# Fitting a minibinder to a cyclic nucleotide-binding domain

How do you cover a protein surface where greasy side chains sit beside charged ones? Burying hydrocarbon is favorable, but polar groups stripped of water need new partners. That is the problem facing an 87-residue minibinder against our target, a cyclic nucleotide-binding domain-containing protein from the Terrabacteria group.

Target sequence: MKELIALKQVPLFTALTLEQLASVDRLMVTRQYAKGETLFRRGDVGGELYVVVEGDVRVHLDHGGQEVTLVRHRAGSALGEMSVFDEQPRSASAQAMSDTTVRVLRRDRLQAIVHEHPEVMLEFIKNLSQRLRAMDEKLESAAPPASPSGPAGHLPVNGEELTATP

Starting binder: MSPRYQRLLAYLILVLLRAYYQAEYYYIARANGEDVDDFDDDDDDDFDDDDVLDPDFVRRVLYSPGFSPRRALRLLRAYRRVARRRR

A model of the two together, with the target as the first chain:
Amino acid sequence: MKELIALKQVPLFTALTLEQLASVDRLMVTRQYAKGETLFRRGDVGGELYVVVEGDVRVHLDHGGQEVTLVRHRAGSALGEMSVFDEQPRSASAQAMSDTTVRVLRRDRLQAIVHEHPEVMLEFIKNLSQRLRAMDEKLESAAPPASPSGPAGHLPVNGEELTATP
Amino acid sequence: MSPRYQRLLAYLILVLLRAYYQAEYYYIARANGEDVDDFDDDDDDDFDDDDVLDPDFVRRVLYSPGFSPRRALRLLRAYRRVARRRR
């Protein structure tokens, strides 16, 4: 149950029904990480999306022995979701900051579903377009936001990463 | 559905994801009083009907330096207009 609640908070999955989320959940596996364990390193071949069910994950760069934290993800937060759709290497490293449980969706699992049921990609596009249009309307109205939506700060593209500074 | 069309949809999903997180970044920055102006791009009509069905073109938009949430919405609108004619 809390796994499905966490999945529903992910932007990619937000508008899916609980039945649809259960279908996606059946493609995922659970992994557990102890405090300090690494989920993935910068430069790794990607292809896995992670949804944090419990615990927290720090996304960071390690350059010259100095670690720079880019973002922290808690329960209901996702990281690496672009990696299931592109072939780009990981742009940063991810580390568990406490005992952490995640649900993991692999690219090959999603590709198998898309091959069998290609209409699911149209549902993703429909859901994302609705969320983007709603955000664009908020920005055009110039109204101050009541609260920020979802965790942010992990949008790597071609080695560039947009980081929301806390 | 062809592998080419699946690649097209995958790149459209990536465009929408990048646009969503970029719009969210601007929204948070404006709430904190920062002056961010990347949301207001030039009005153009550079999406030919043939381009929006080409996965390589959509990929180029995804990684372009001129990428913005409004450009992504224009791309999606153009795609939907053209896609109605296919199925």
């Amino acid at each position: 149950m809390k796994e499905l609640i966490a999945l529903k908070q992910v932007p990619l999955f937000t508008a899916l029904t609980l039945e649809q989320l259960a279908s996606v959940d059946r493609l995922m596996v659970t992994r557990q990480y102890a405090k300090g364990e690494t989920l993935f390193r910068r430069g790794d071949v990607g292809g896995e999306l992670y949804v944090v069910v419990e615990g927290d994950v720090r996304v960071h760069l390690d350059h010259g022995g100095q670690e720079v934290t880019l973002v922290r993800h808690r329960a209901g937060s996702a990281l690496g979701e672009m990696s299931v759709f592109d072939e780009q290497p990981r742009s940063a490293s991810a580390q568990a900051m406490s005992d952490t449980t995640v649900r993991v969706l692999r690219r090959d699992r999603l590709q198998a579903i898309v091959h069998e049921h290609p209409e699911v990609m149209l549902e993703f596009i429909k859901n994302l377009s609705q969320r983007l249009r709603a955000m664009d309307e908020k920005l055009e109205s110039a109204a101050p936001p009541a609260s920020p939506s979802g965790p942010a700060g992990h949008l790597p593209v071609n080695g560039e990463e947009l980081t929301a500074t806390p | 559905m062809s592998p080419r069309y699946q690649r097209l949809l995958a790149y459209l999903i990536l465009v929408l994801l990048r646009a969503y997180y970029q719009a969210e970044y601007y929204y948070i920055a404006r709430a904190n009083g920062e002056d961010v102006d990347d949301f207001d791009d030039d009005d153009d009509d550079d999406f030919d009907d043939d381009d929006v069905l080409d996965p390589d073109f959509v990929r180029r938009v995804l990684y372009s330096p001129g990428f913005s949430p409004r450009r992504a919405l224009r791309l999606l609108r153009a795609y939907r207009r053209v896609a109605r004619r296919r199925r």

Nothing here is measured: every structure and outcome is computed. Mutations are always in the binder, and each mutant is built on and compared with the current lead, initially the starting design.

## 1. Is binding impaired by Leu12Lys + Leu16Phe?

Prediction: Yes, severely. In the lead, both leucines of the binder's first helix touch target Ile125, and Leu16 also meets target Leu128 and Ser129. The mutant has no reliable docked structure. A charge and a bulky ring may both suit this greasy surface poorly, but their effects are not separated here.

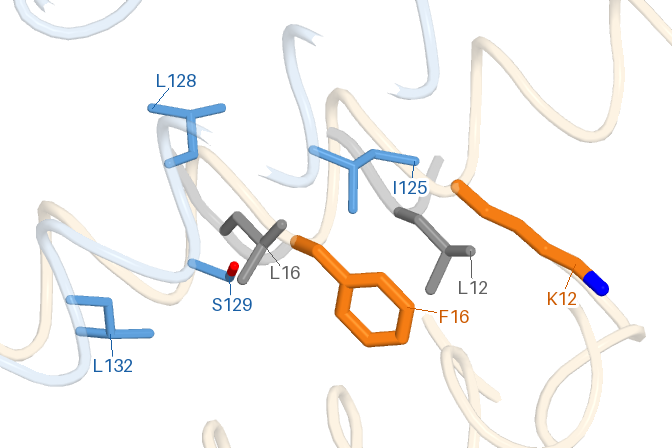
Leu12Lys + Leu16Phe overlaid on the earlier pose near target Ile125, Leu128 and Ser129, with old side chains gray, new ones orange and target residues blue. Each close-up shows one of several predicted models, with close polar atoms joined by dashes; some don't hold up in repeat predictions, and the text doesn't count them.

## 2. Would Ile13Thr + Leu14Glu be preferred over the current lead?

Prediction: No, the lead binds far better. Ile13 nestles among target Phe85, Met121, Phe124 and Ile125, while Leu14 covers target Met82, Phe85 and Asp86. The mutant cannot be placed with confidence. Plausibly, threonine gives up hydrophobic bulk while glutamate brings an acid close to the target's Asp86.

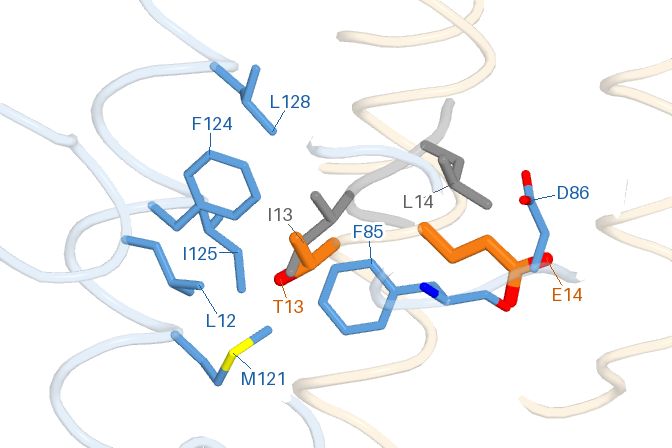
Ile13Thr + Leu14Glu with target Phe85, Asp86, Met121, Phe124 and Ile125.

## 3. Good or bad for binding: Arg30Trp?

Prediction: Neither. Arg30 touches target Leu139 and hydrogen-bonds to its backbone. Tryptophan loses that bond but spreads across target Leu139, Ala143 and Pro148 as the binder shifts. The trade appears even, and the lead stays.

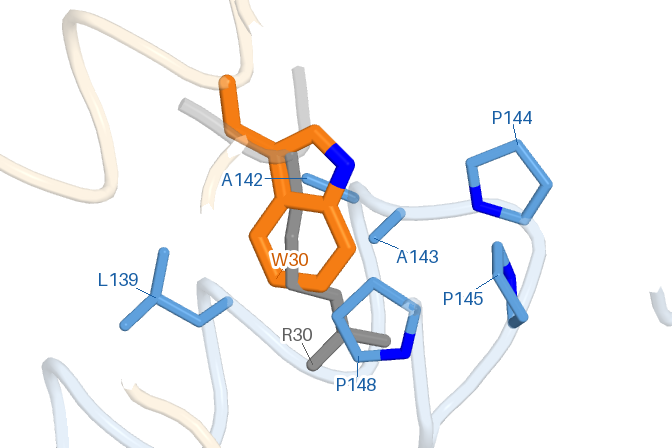
Arg30Trp with target Leu139, Ala143 and Pro148.

## 4. Claim: Tyr21Glu + Glu24Gln makes a better binder. Agree or disagree?

Prediction: Agree, it binds better. Tyr21 lies against target Pro11 and hydrogen-bonds to target Glu81, whereas Glu21 only grazes target Met82 and Ser91. Position 24 makes faint contact before and after. Binder Gln6 picks up target Met121, but the contacts do not really explain the gain. Both mutations enter the lead.

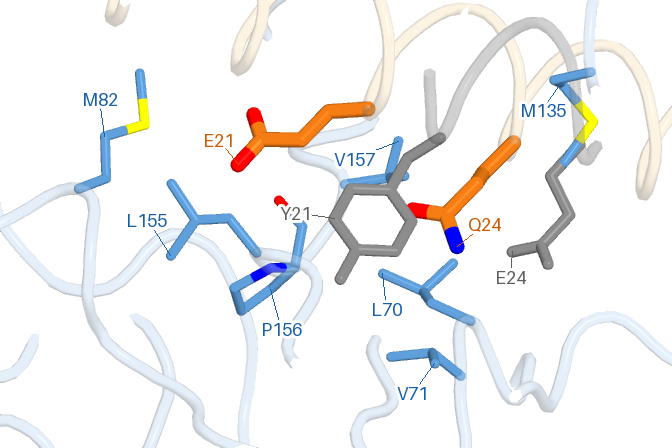
Tyr21Glu + Glu24Gln with target Leu70, Val71, Met82 and Met135.

## 5. Would swapping in Phe39Tyr improve our hit?

Prediction: No, it's a lateral change. Either ring in this binder loop rests on target Asp136 and Leu139, and tyrosine adds a hydrogen bond to the aspartate. That bond may merely replace one with water. The lead keeps Phe39.

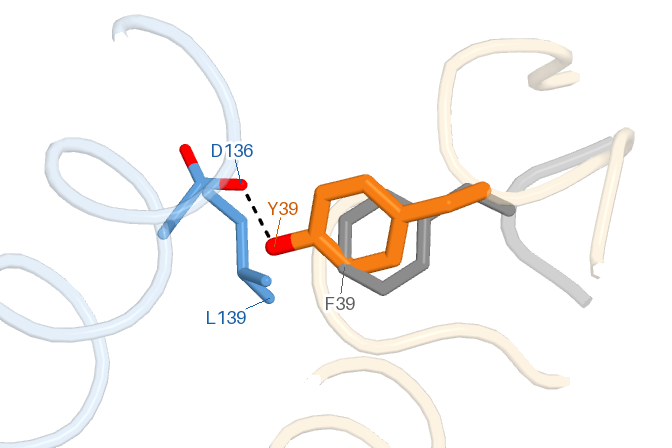
Phe39Tyr with target Asp136 and Leu139.

## 6. Does Leu9Met + Tyr25Ala impair binding?

Prediction: Yes, badly. Methionine keeps Leu9's contacts with target Met121, Leu122 and Ile125. Alanine, however, loses Tyr25's packing and hydrogen bond with His63, on a target strand, and binder Gln6 leaves target Pro118 and Met121. The missing tyrosine is a likely suspect, though methionine may contribute.

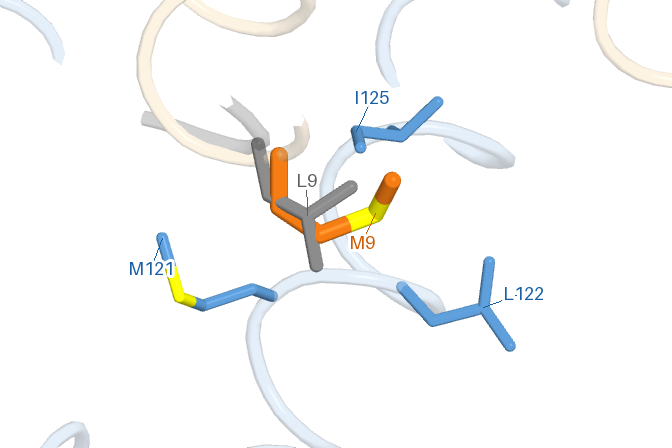
Leu9Met with target Met121, Leu122 and Ile125.

## 7. Would Gln6Asp + Leu17Glu engage the target better than the current lead?

Prediction: No, the lead is far ahead. Gln6 touches target Pro118 and Met121, and Leu17 sits against target Met82 and Leu128. With two acids there, no dependable binding pose emerges. Burying charge against these nonpolar residues is probably costly.

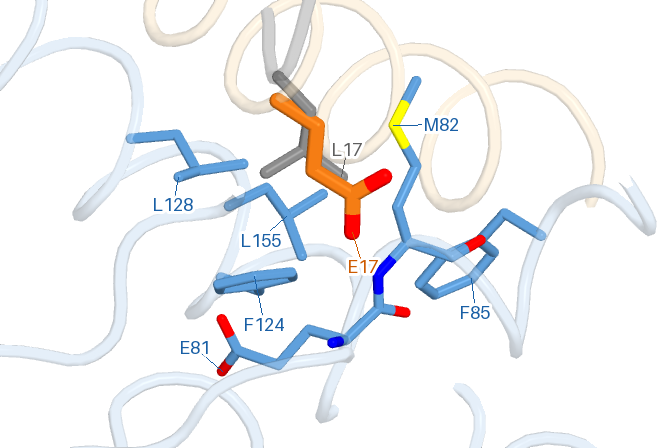
Leu17Glu overlaid on the earlier pose near target Glu81, Met82, Phe85 and Leu128.

## 8. Tyr25Glu: good or bad for binding?

Prediction: Bad. Glutamate could in principle hydrogen-bond to target His63, as Tyr25 does, yet it makes no lasting target contact. This single mutation suggests that polarity alone cannot replace tyrosine's combination of ring and hydroxyl.

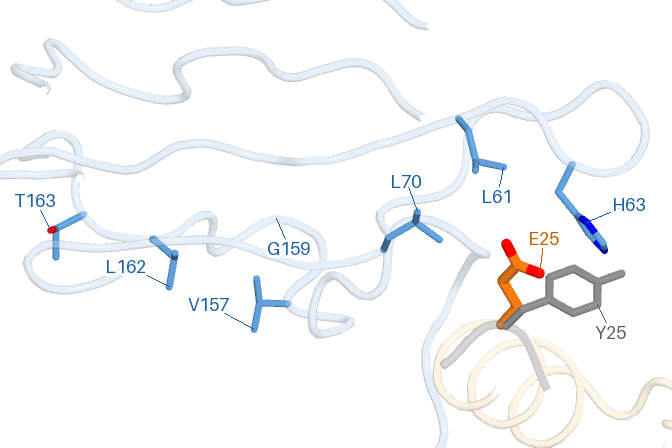
Tyr25Glu with target Leu61, His63 and Leu70.

## 9. Claim: Leu73Arg + Arg80Ile outbinds the current lead. Agree or disagree?

Prediction: Disagree; it's about equal. On the binder's third helix, Arg73 trades leucine's packing against target Leu132 and Asp136 for a salt bridge to Asp136. Ile80 sheds arginine's hydrogen bond to target Ser129 and its unfavorable proximity to target Arg133. The pose moves, and binder Arg70 loses its bridges to target Asp136 and Glu140. Gains and losses seem to cancel, so the lead stands.

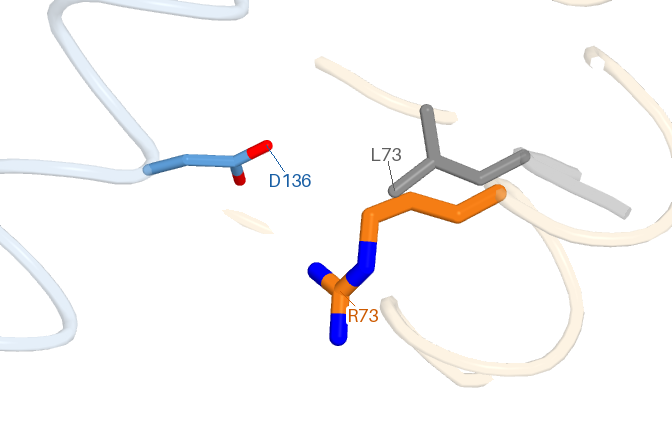
Leu73Arg with target Asp136, the old binder overlaid on the new pose.

## 10. Would switching to Ile28Ala + Glu34Leu improve our hit?

Prediction: Yes, an improvement. Ile28 touches target Val68 and Leu70, while alanine keeps only Leu70. Leu34, in a binder loop, packs against target His63 in place of glutamate's hydrogen bond. Binder Tyr25 now reaches target Leu61 and binder Glu21 bonds to target Ser91, although some contacts elsewhere lapse. Together, the mutations may seat the binder better against the target's strands. Both are carried forward.

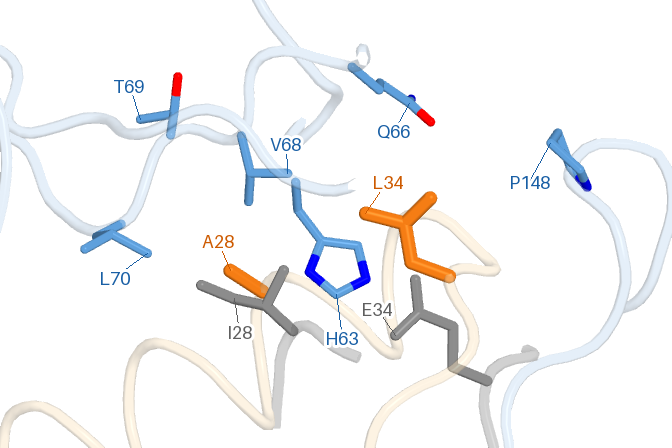
Ile28Ala + Glu34Leu with target His63, Val68 and Leu70.

## 11. Is binding weakened by Ala10Leu + Ala29Leu?

Prediction: No, it's preserved. The alanines have only light contacts, while Leu10 presses on target Phe85 and Leu29 on target His63. The binder also repositions, which may offset the added packing. The lead is unchanged.

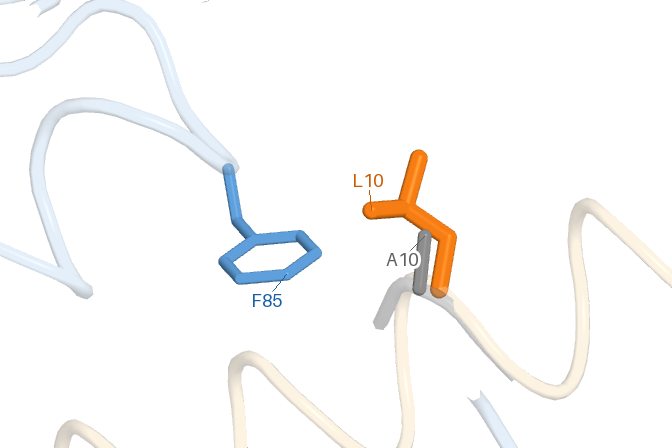
Ala10Leu with target Phe85.

## 12. Would Tyr25Trp + Val36Leu be preferred over the current lead?

Prediction: No, the lead binds much better. Tryptophan retains tyrosine's contacts with target Leu61 and Leu70 but loses target His63, hydrogen bond included. Leu36 also loses valine's slight touch on that histidine, and binder Arg70's bridge to target Asp136 breaks. Every mutant replacing Tyr25 gives up its His63 contact and fares worse, suggesting that this pairing matters.

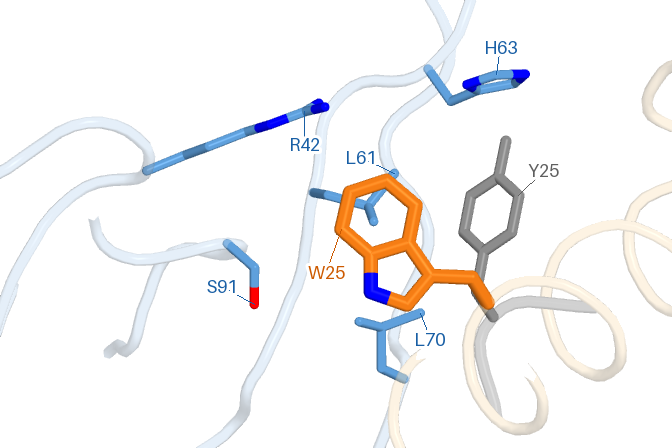
Tyr25Trp with target Leu61, His63 and Leu70.

## 13. Good or bad for binding: Leu16Phe alone?

Prediction: Very bad. Leucine touches target Ile125 and Leu128, whereas phenylalanine meets target Leu128, Arg131 and Leu132. The pose shifts, binder Ala19 and Tyr20 lose target Leu132, and Arg70 loses its bridge to target Asp136. The ring seems too bulky here, which could also help explain mutant 1.

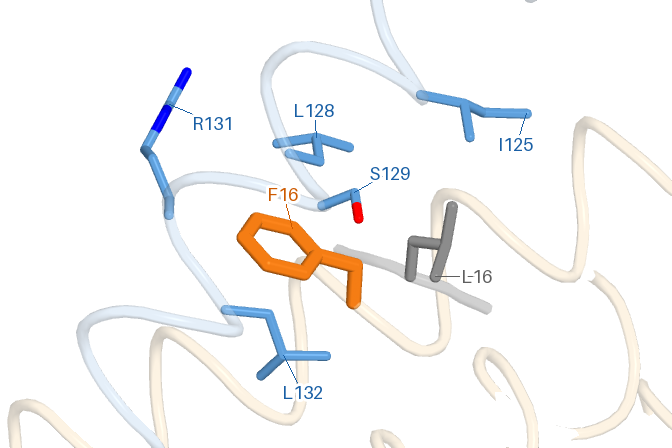
Leu16Phe with target Ile125, Leu128, Arg131 and Leu132.

## 14. Claim: Phe67Leu makes a better binder. Agree or disagree?

Prediction: Agree, it binds better. Neither side chain at this loop position steadily touches the target, so the effect is presumably indirect. Nearby binder Pro69 gains target Leu132 and Asp136, and binder Ile13 gains target Leu128, while Arg80's bond to target Ser129 disappears. A smaller residue may let the third helix settle differently. Leu67 joins the lead.

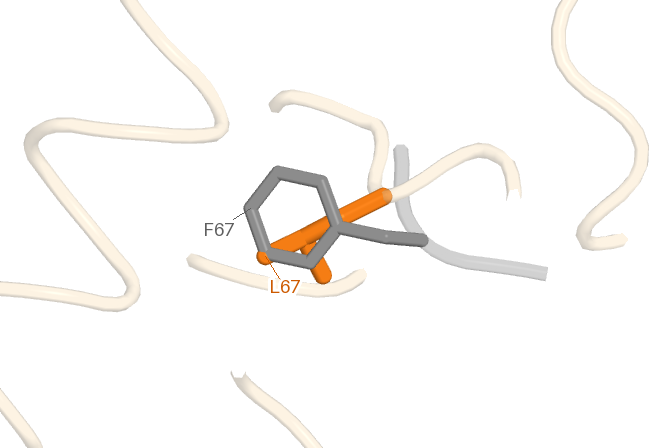
Phe67Leu, with no target residue close enough to draw.

## 15. Would adopting Glu21Arg + Leu76Glu improve our hit?

Prediction: No, it's a sideways move. Arg21 gives up glutamate's hydrogen bond to target Ser91 and only brushes its surroundings. Glu76 keeps leucine's contact with target Ile125 and adds a hydrogen bond to target Ser129 as the pose shifts. One bond may compensate for the other, and neither mutation is kept.

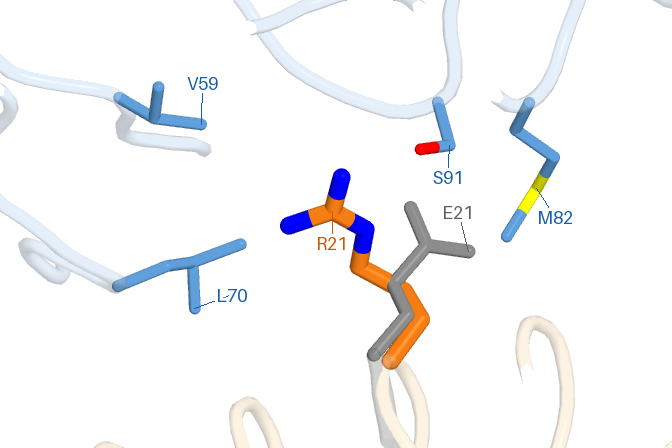
Glu21Arg with target Val59, Leu70, Met82 and Ser91.

## What this target wants

The best design carries Tyr21Glu + Glu24Gln + Ile28Ala + Glu34Leu + Phe67Leu. It is predicted to bind far better than the start, with a confidently modelled interface.

Final binder: MSPRYQRLLAYLILVLLRAYEQAQYYYAARANGLDVDDFDDDDDDDFDDDDVLDPDFVRRVLYSPGLSPRRALRLLRAYRRVARRRR

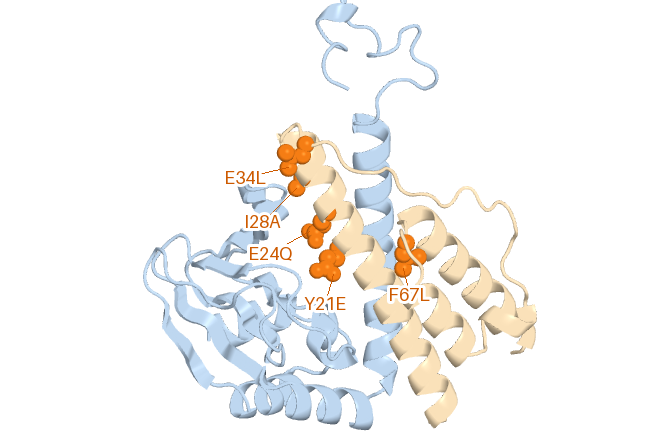
The final complex, with the target pale blue, the binder pale orange and side chains that differ from the start as orange spheres.

The predictions favor an aliphatic stripe on the binder's first helix: Leu9, Ile13, Leu14, Leu16 and Leu17, covering target Met82, Phe85, Met121, Phe124, Ile125 and Leu128. Farther along, binder Tyr20 and Tyr27 lay their rings on the target helix running from Arg131 to Leu139, and binder Arg70 pairs with target Asp136 and Glu140, though these three go untested by mutation.

Against the target's strands, the models favor tyrosine at binder position 25, packing on target Leu61 and Leu70 and bonding to His63, accompanied by small Ala28 and hydrophobic Leu34. They also prefer leucine to phenylalanine at position 67, outside the interface.

The predictions argue against charges in the aliphatic stripe (tried only in paired mutations), phenylalanine at position 16 and replacing Tyr25. Extra contacts at positions 10, 29, 30 and 39 bring no computed benefit, so a new contact is best judged by its effect on the whole interface.